Mutating a minibinder against phosphoribosylpyrophosphate synthetase

The target is phosphoribosylpyrophosphate synthetase from Bacteroidota, possibly a single domain of it.

Target sequence: MDSMNTIAEKIEELKNKGFTEDFFFEGGKLKTENDSFEKEDITEIKEYRFEGKSNPDDLSILYQITTSSGKKGTIADGFGPSANQELTEFILQAES

Starting binder sequence: GPSFEEIVEFFPYFFNTYSLYRRKFFPLSEGDVTKEEVEEYVKKHWDFFKENFEYYKKLYEKLQ

Predicted complex (target, then binder):
Amino acid sequence: MDSMNTIAEKIEELKNKGFTEDFFFEGGKLKTENDSFEKEDITEIKEYRFEGKSNPDDLSILYQITTSSGKKGTIADGFGPSANQELTEFILQAES
Amino acid sequence: GPSFEEIVEFFPYFFNTYSLYRRKFFPLSEGDVTKEEVEEYVKKHWDFFKENFEYYKKLYEKLQ
């Protein structure tokens, strides 16, 4: 599939579609500079996977997140040992 | 600490139960991972699995 976007390209695409928040994960919560979100505040999560053809260390996941307050944005994570364990648990629980 | 055998007996069940984790650790696998695939991966990342086994074991128990 030669037309897949890089993670940077997907982030820009999603920003153009209104997903403008740059989320980060800290203290068990999803955050922006001005807001914090619990797993119950998440209404939709989409996952995009970016695989390097010859380099597994370049693998990335992008989460596209919508909250109940209407905030929309993205947060990136790594694969395997590079993944953020608390974020991954948060995503799992928000999806359940 | 946990033995290699404990880790490779546990993690296939964990990854095959929670597809989010399977996709993050084995992104090229199309379905369930085999014990052999997990064994190879654990050998490559022994320090990670040794240090984090209790975390994932507790997570598995919490989610049951």

Every structure and binding outcome here comes from prediction, and none has been measured.

Does changing binder proline 27 to valine and histidine 45 to leucine improve predicted affinity over the starting design, our initial baseline?

Prediction: No, computed affinity drops sharply. In the baseline, Pro27 rests against target Leu59 and Phe79 and makes a backbone hydrogen bond to target Arg49, while His45 touches target Pro81. The mutant cannot be placed reliably on the target, and either loop mutation could be responsible.

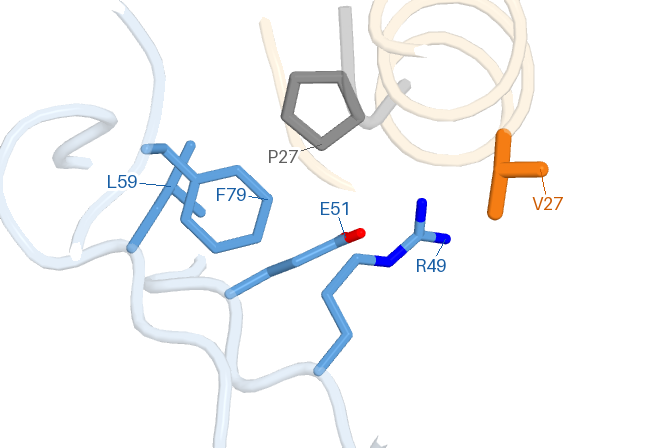
Proline 27 to valine, overlaid on the baseline pose, with the old side chain in gray, the new in orange, and target Arg49, Glu51, Leu59 and Phe79 in blue. The close-ups each come from a single predicted structure, whose polar contacts are dashed; a bond that most other predictions lack is treated as absent in the text.

Were the binder to carry tyrosine 13 to arginine and aspartate 47 to glutamate, how would it fare?

Prediction: Likely far worse than the baseline, with no dependable binding arrangement. Neither original residue touches the target consistently, so contacts do not explain the loss.

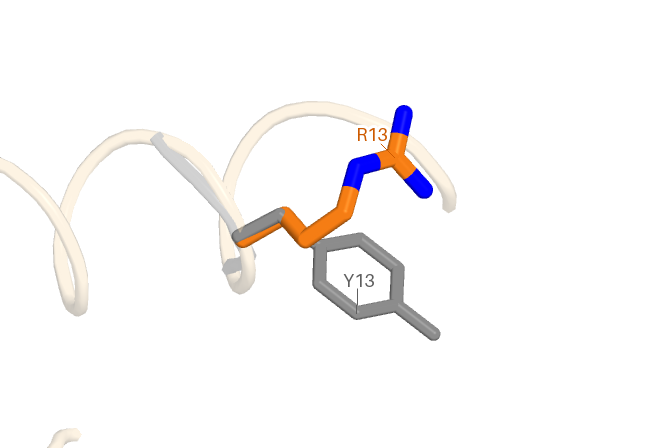
Tyrosine 13 to arginine, overlaid on the baseline pose, with no target residue near enough to draw.

Is binder phenylalanine 48 to tryptophan predicted to be an improvement?

Prediction: Yes, an improvement, and this mutant becomes the baseline. Both rings lie against target Pro81. Proline stacks well on aromatic faces, so the broader indole plausibly covers it better. The gain comes even though binder Tyr56 loses its hydrogen bond to target Gln85.

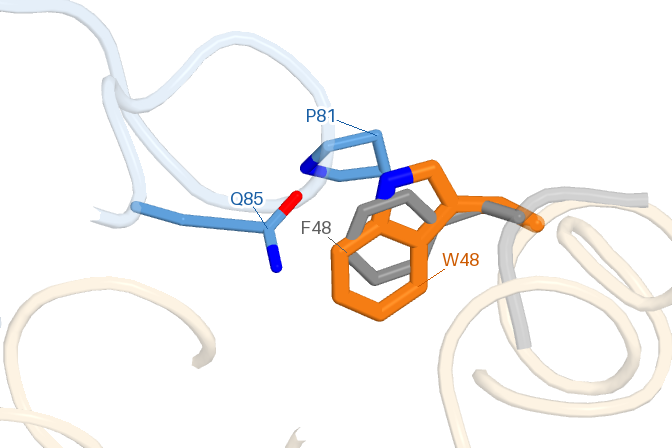
Phenylalanine 48 to tryptophan, with target Pro81 and Gln85.

Does changing binder phenylalanine 25 to tyrosine and asparagine 52 to histidine raise predicted affinity?

Prediction: No, modelled affinity falls steeply. Tyr25 sits against target Gly80 as phenylalanine does, but His52 merely touches target Gln85, where asparagine makes a hydrogen bond. A new salt bridge from binder Lys44 to target Asp57 does not compensate. The lost bond or the added hydroxyl could be the cost.

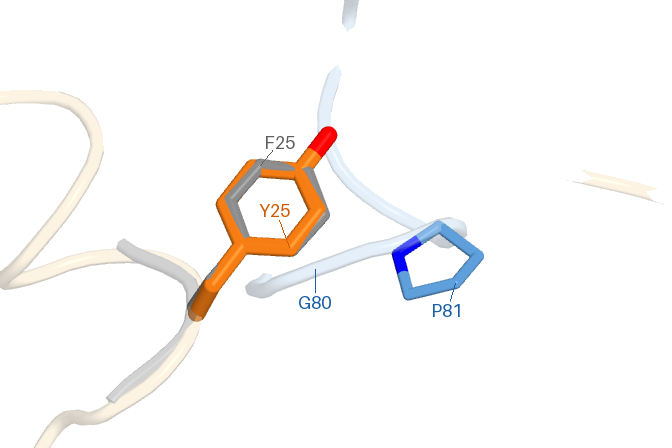
Phenylalanine 25 to tyrosine, with target Gly80 and Pro81.

How would the binder fare with arginine 23 to tryptophan?

Prediction: Likely far worse than the baseline. Arg23 forms a salt bridge with target Glu47, whereas Trp23 lies across target Glu47, Arg49 and Ile61. Although binder Tyr56 regains its bond to target Gln85, a bulky neutral ring seems a poor exchange for a complementary charge on this patch.

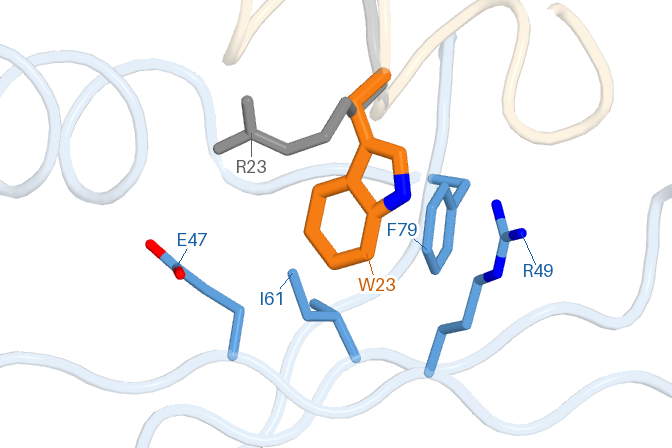
Arginine 23 to tryptophan, with target Glu47, Arg49, Ile61 and Phe79.

Is a binder with tyrosine 55 to leucine and leucine 59 to tyrosine expected to improve on the baseline?

Prediction: No, a long step backward, and no convincing complex emerges. Binder Tyr55 lies along target Gln85 and hydrogen bonds to its backbone and to target Glu89, which binder Leu59 also touches. A leucine side chain can make neither bond, a plausible cause, though the larger residue at 59 may contribute.

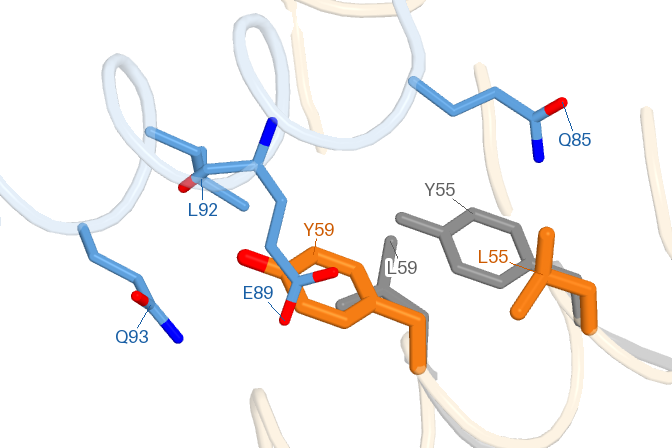
Tyrosine 55 to leucine and leucine 59 to tyrosine, overlaid on the baseline pose, with target Gln85, Glu89, Leu92 and Gln93.

Does binder histidine 45 to tyrosine improve predicted affinity?

Prediction: No, computed affinity is about steady, and the baseline keeps histidine. Either ring rests on target Pro81, which suggests that tyrosine preserves this contact without adding anything useful.

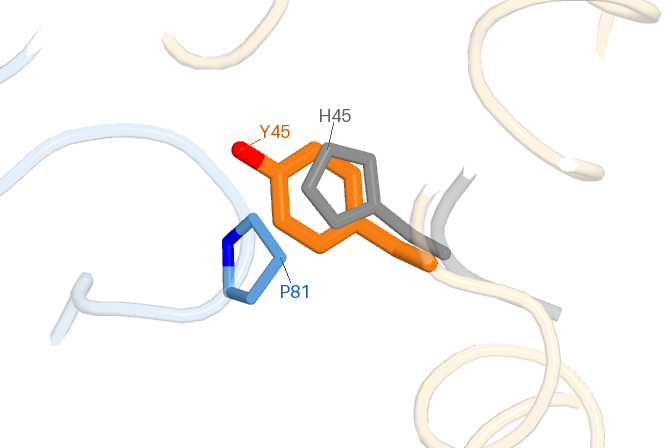
Histidine 45 to tyrosine, with target Pro81.

Were the binder to carry tyrosine 55 to lysine, how would it compare with the baseline?

Prediction: Likely far worse, with no trustworthy placement on the target. Lysine could in principle pair with target Glu89, but it lacks the ring that lies on target Gln85. A flexible charged chain apparently cannot replace a rigid group that both packs and hydrogen bonds.

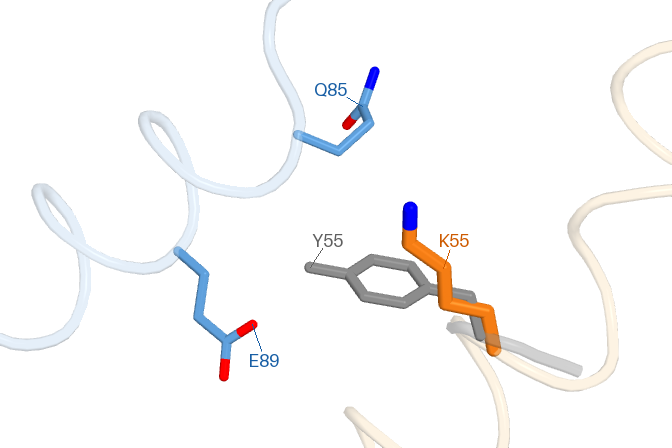
Tyrosine 55 to lysine, with target Gln85 and Glu89.

Is binder lysine 24 to glutamate predicted to be an improvement?

Prediction: No, a large step backward. Lys24 forms a salt bridge with target Asp77, hydrogen bonds to target Tyr63 and Thr88, and bonds backbone to backbone with target Gly80. The mutant docks differently, with Glu24 pairing with target Arg49 but close to the like charge of target Glu47. A negative charge probably suits the original site near Asp77 poorly.

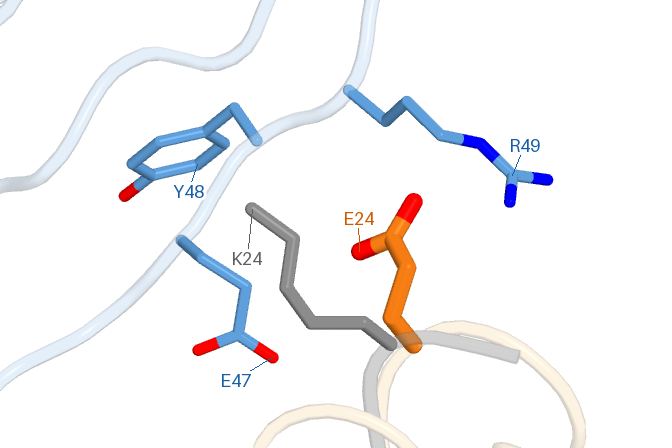
Lysine 24 to glutamate, with the old binder overlaid on the new pose beside target Glu47, Tyr48 and Arg49.

Does binder tyrosine 56 to tryptophan strengthen predicted binding?

Prediction: No, expected affinity drops greatly. In the baseline Tyr56 leans on target Gln85, while the mutant finds no reliable bound position. The larger ring may not fit here, though there are no new contacts to confirm that.

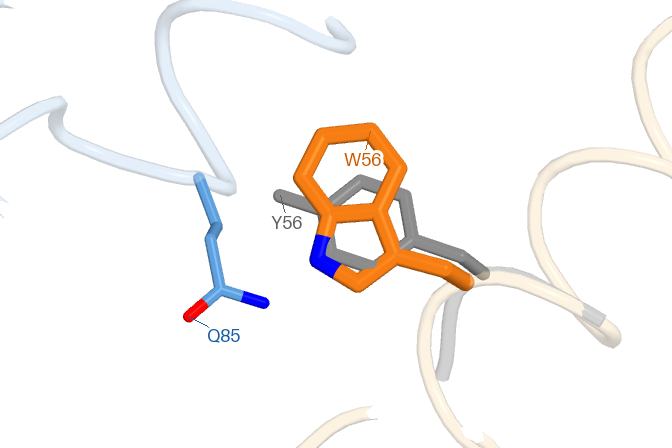
Tyrosine 56 to tryptophan, overlaid on the baseline pose, with target Gln85.

How would the binder fare with leucine 28 to phenylalanine and lysine 62 to asparagine?

Prediction: Likely better, and both mutations join the baseline. In a binder loop, Leu28 only grazes target Glu51, whereas Phe28 settles against target Glu51 and Leu59. In the fourth helix, Asn62 gives up lysine's salt bridge to target Glu89 and has no lasting contact. The added packing may outweigh that loss, but neither mutation is tested alone.

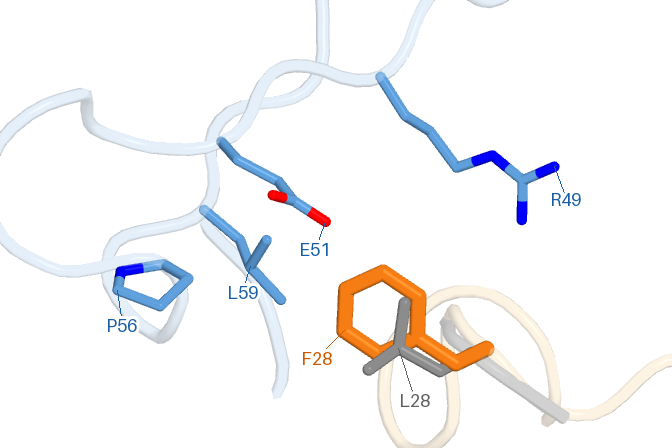
Leucine 28 to phenylalanine, with target Arg49, Glu51, Pro56 and Leu59.

Is a binder with phenylalanine 28 to methionine and tyrosine 55 to histidine expected to improve on the baseline?

Prediction: No, roughly equal, so neither is kept. Met28 only brushes target Arg49 and Glu51. His55 retains the hydrogen bond to target Glu89 but loses tyrosine's contacts with target Gln85. Meanwhile binder Tyr56 regains its bond to Gln85, and binder Tyr21 leaves target Leu92. A polar ring may serve at 55 where lysine does not, although the paired mutations could mask each other.

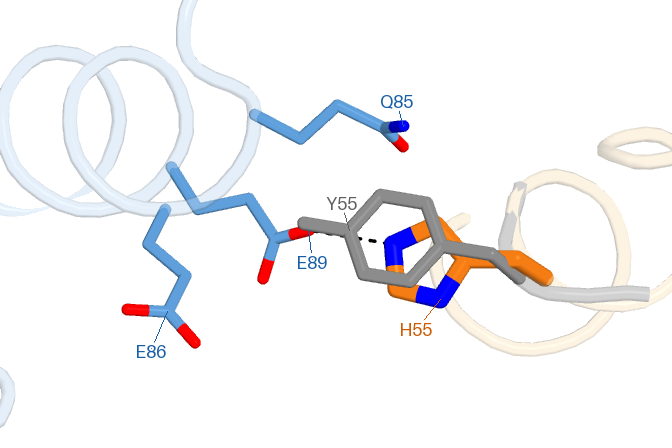
Tyrosine 55 to histidine, with target Gln85, Glu86 and Glu89.

Does binder leucine 20 to phenylalanine improve predicted affinity?

Prediction: No, modelled affinity falls a long way. Both residues contact target Thr88, Ile91 and Leu92, but their neighbors rearrange. Binder Lys24 abandons target Tyr63 and Asp77 and takes over the salt bridge to target Glu47 from binder Arg23. Binder Phe25 and Phe28 gain some packing, yet the bulkier ring probably disturbs how the second helix sits.

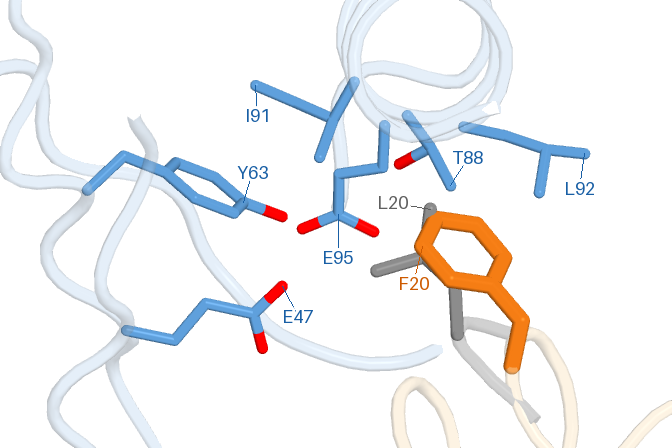
Leucine 20 to phenylalanine, with target Glu47, Tyr63, Thr88, Ile91, Leu92 and Glu95.

Were the binder to carry leucine 63 to tryptophan, how would it fare?

Prediction: Likely worse than the baseline. Near the binder's end, Leu63 touches target Leu92. Trp63 also reaches target Gln93 and Ser96, and binder Tyr56 recovers its bond to target Gln85. These gains do not explain the decline, though covering polar residues with a large hydrophobic ring may offer little.

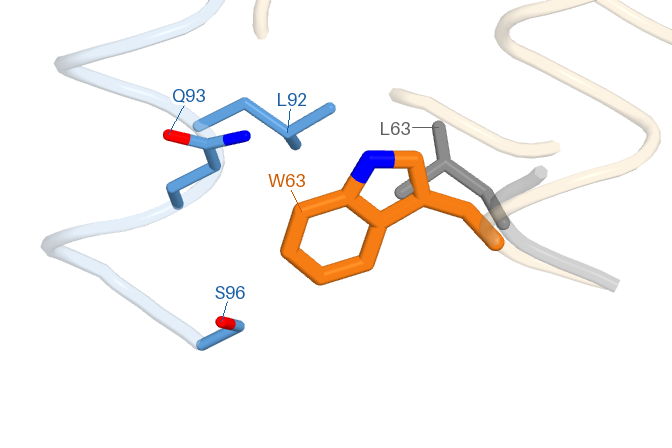
Leucine 63 to tryptophan, with target Leu92, Gln93 and Ser96.

Is binder tyrosine 56 to alanine predicted to be an improvement?

Prediction: No, a major step backward, leaving no credible docked arrangement. Alanine removes the ring that rests on target Gln85. Since tryptophan also fares badly, this position seems to need something close to tyrosine's size and shape.

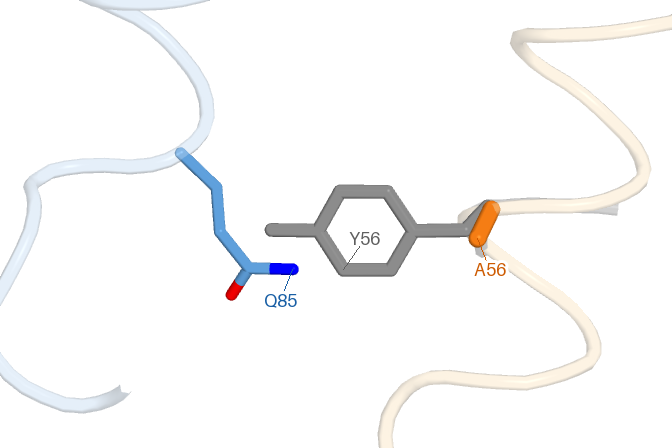
Tyrosine 56 to alanine, overlaid on the baseline pose, with target Gln85.

Does binder lysine 24 to valine raise predicted affinity?

Prediction: Yes, computed affinity improves, and Val24 enters the baseline. Lysine's contacts with target Tyr63, Asp77 and Thr88 disappear, but the backbone bond to target Gly80 survives. Binder Phe25 now reaches target Pro81, and binder Pro27 and Phe28 press against target Arg49, though Pro27 leaves target Leu59. A compact neutral residue may let this segment sit more snugly. Glutamate's earlier result thus seems to reflect its own charge more than the loss of lysine's.

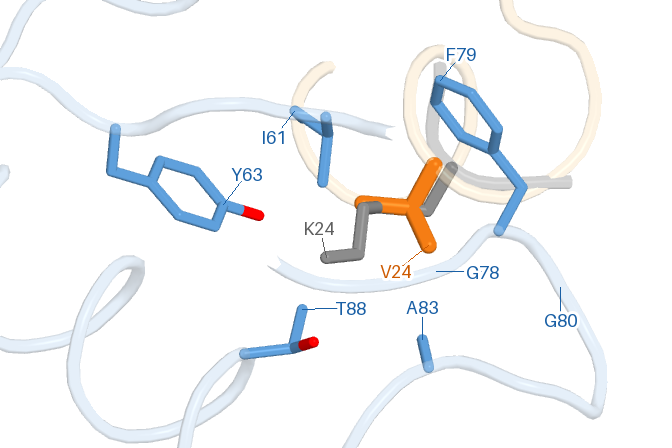
Lysine 24 to valine, with target Ile61, Tyr63, Gly78, Phe79, Gly80, Ala83 and Thr88.

How would the binder fare with phenylalanine 11 to tyrosine?

Prediction: Likely far worse than the baseline, with its position on the target left uncertain. Phe11, in the first helix, has no persistent target contact, so the interface offers no explanation. The added hydroxyl might disrupt the binder's own packing.

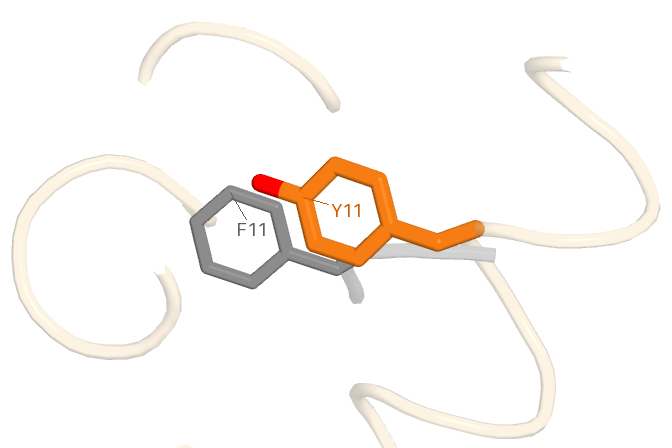
Phenylalanine 11 to tyrosine, with no target residue near enough to draw.

Is binder tyrosine 21 to leucine expected to improve on the baseline?

Prediction: No, a big step backward. Tyr21 spans target Thr88 and Leu92, while Leu21 reaches only Leu92. Binder Leu20, Phe25 and Tyr56 also lose their respective interactions with target Thr88, Pro81 and Gln85, the last a hydrogen bond. The ring appears to help position the wider interface.

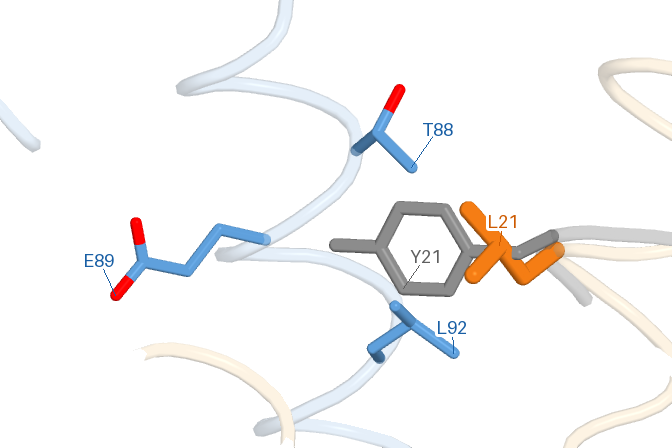
Tyrosine 21 to leucine, with target Thr88, Glu89 and Leu92.

Does binder leucine 20 to glutamine strengthen predicted binding?

Prediction: No, expected affinity drops heavily. Gln20 hydrogen bonds to target Glu47 and Tyr63 and still touches target Ile91 and Leu92, but no longer Thr88. Binder Arg23 and Pro27 lose packing against target Glu47 and Arg49, respectively. The new bonds probably cannot repay the cost of putting a polar amide on a largely hydrophobic patch.

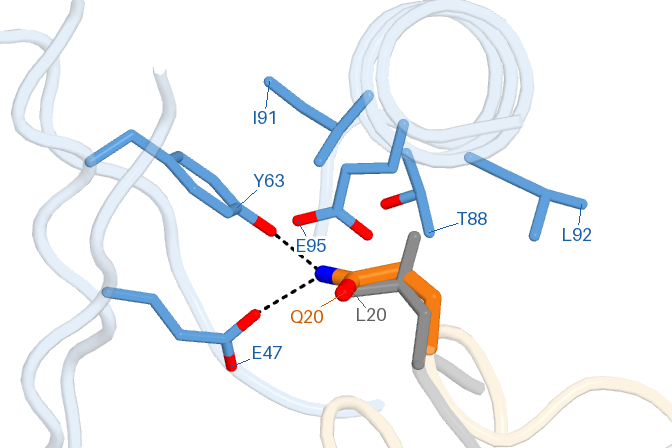
Leucine 20 to glutamine, with target Glu47, Tyr63, Thr88, Ile91, Leu92 and Glu95.

The best design carries lysine 24 to valine, leucine 28 to phenylalanine, phenylalanine 48 to tryptophan and lysine 62 to asparagine. It is predicted to bind far better than the start, with a confidently modelled interface.

Final binder sequence: GPSFEEIVEFFPYFFNTYSLYRRVFFPFSEGDVTKEEVEEYVKKHWDWFKENFEYYKKLYENLQ

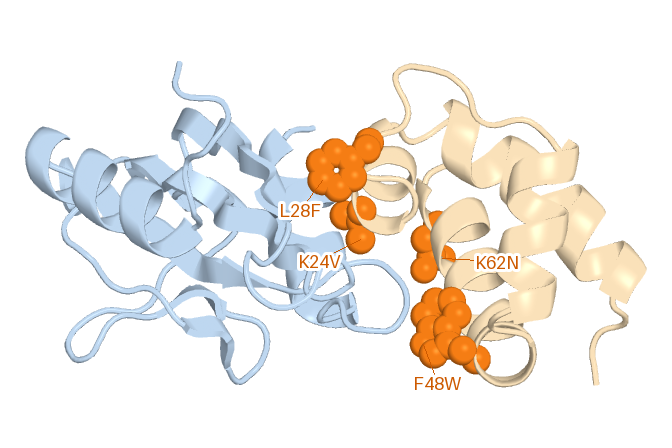
The final complex, with the target in pale blue, the binder in pale orange, and side chains that differ from the start as orange spheres.

Against this target, the predictions favor closely fitted packing supported by a few polar links. In the binder's second helix, they favor Leu20 and aromatic Tyr21 against the target helix bearing Thr88, Ile91 and Leu92, positive Arg23 opposite target Glu47, and small, neutral Val24 with its backbone bonded to target Gly80. In the following loop, binder Pro27 and Phe28 cover the area around target Arg49, though neither is tested alone.

Target Pro81 is best served by rings, here binder Phe25, Tyr41, His45 and Trp48, with tryptophan preferred to phenylalanine at 48. Target Gln85 and Glu89 take hydrogen bonds from the binder's fourth helix, where the predictions favor keeping Asn52, a polar ring at 55 and tyrosine at 56.

The predictions argue against a negative charge at binder position 24, a bulky or polar residue at 20, trimming the rings at 21 or 56, and tryptophan at 23, 56 or 63. They also favor preserving binder Phe11, despite its lack of steady target contact. Extra contacts alone do not ensure a better predicted binder, so judge each mutation by what happens to its neighbors as well.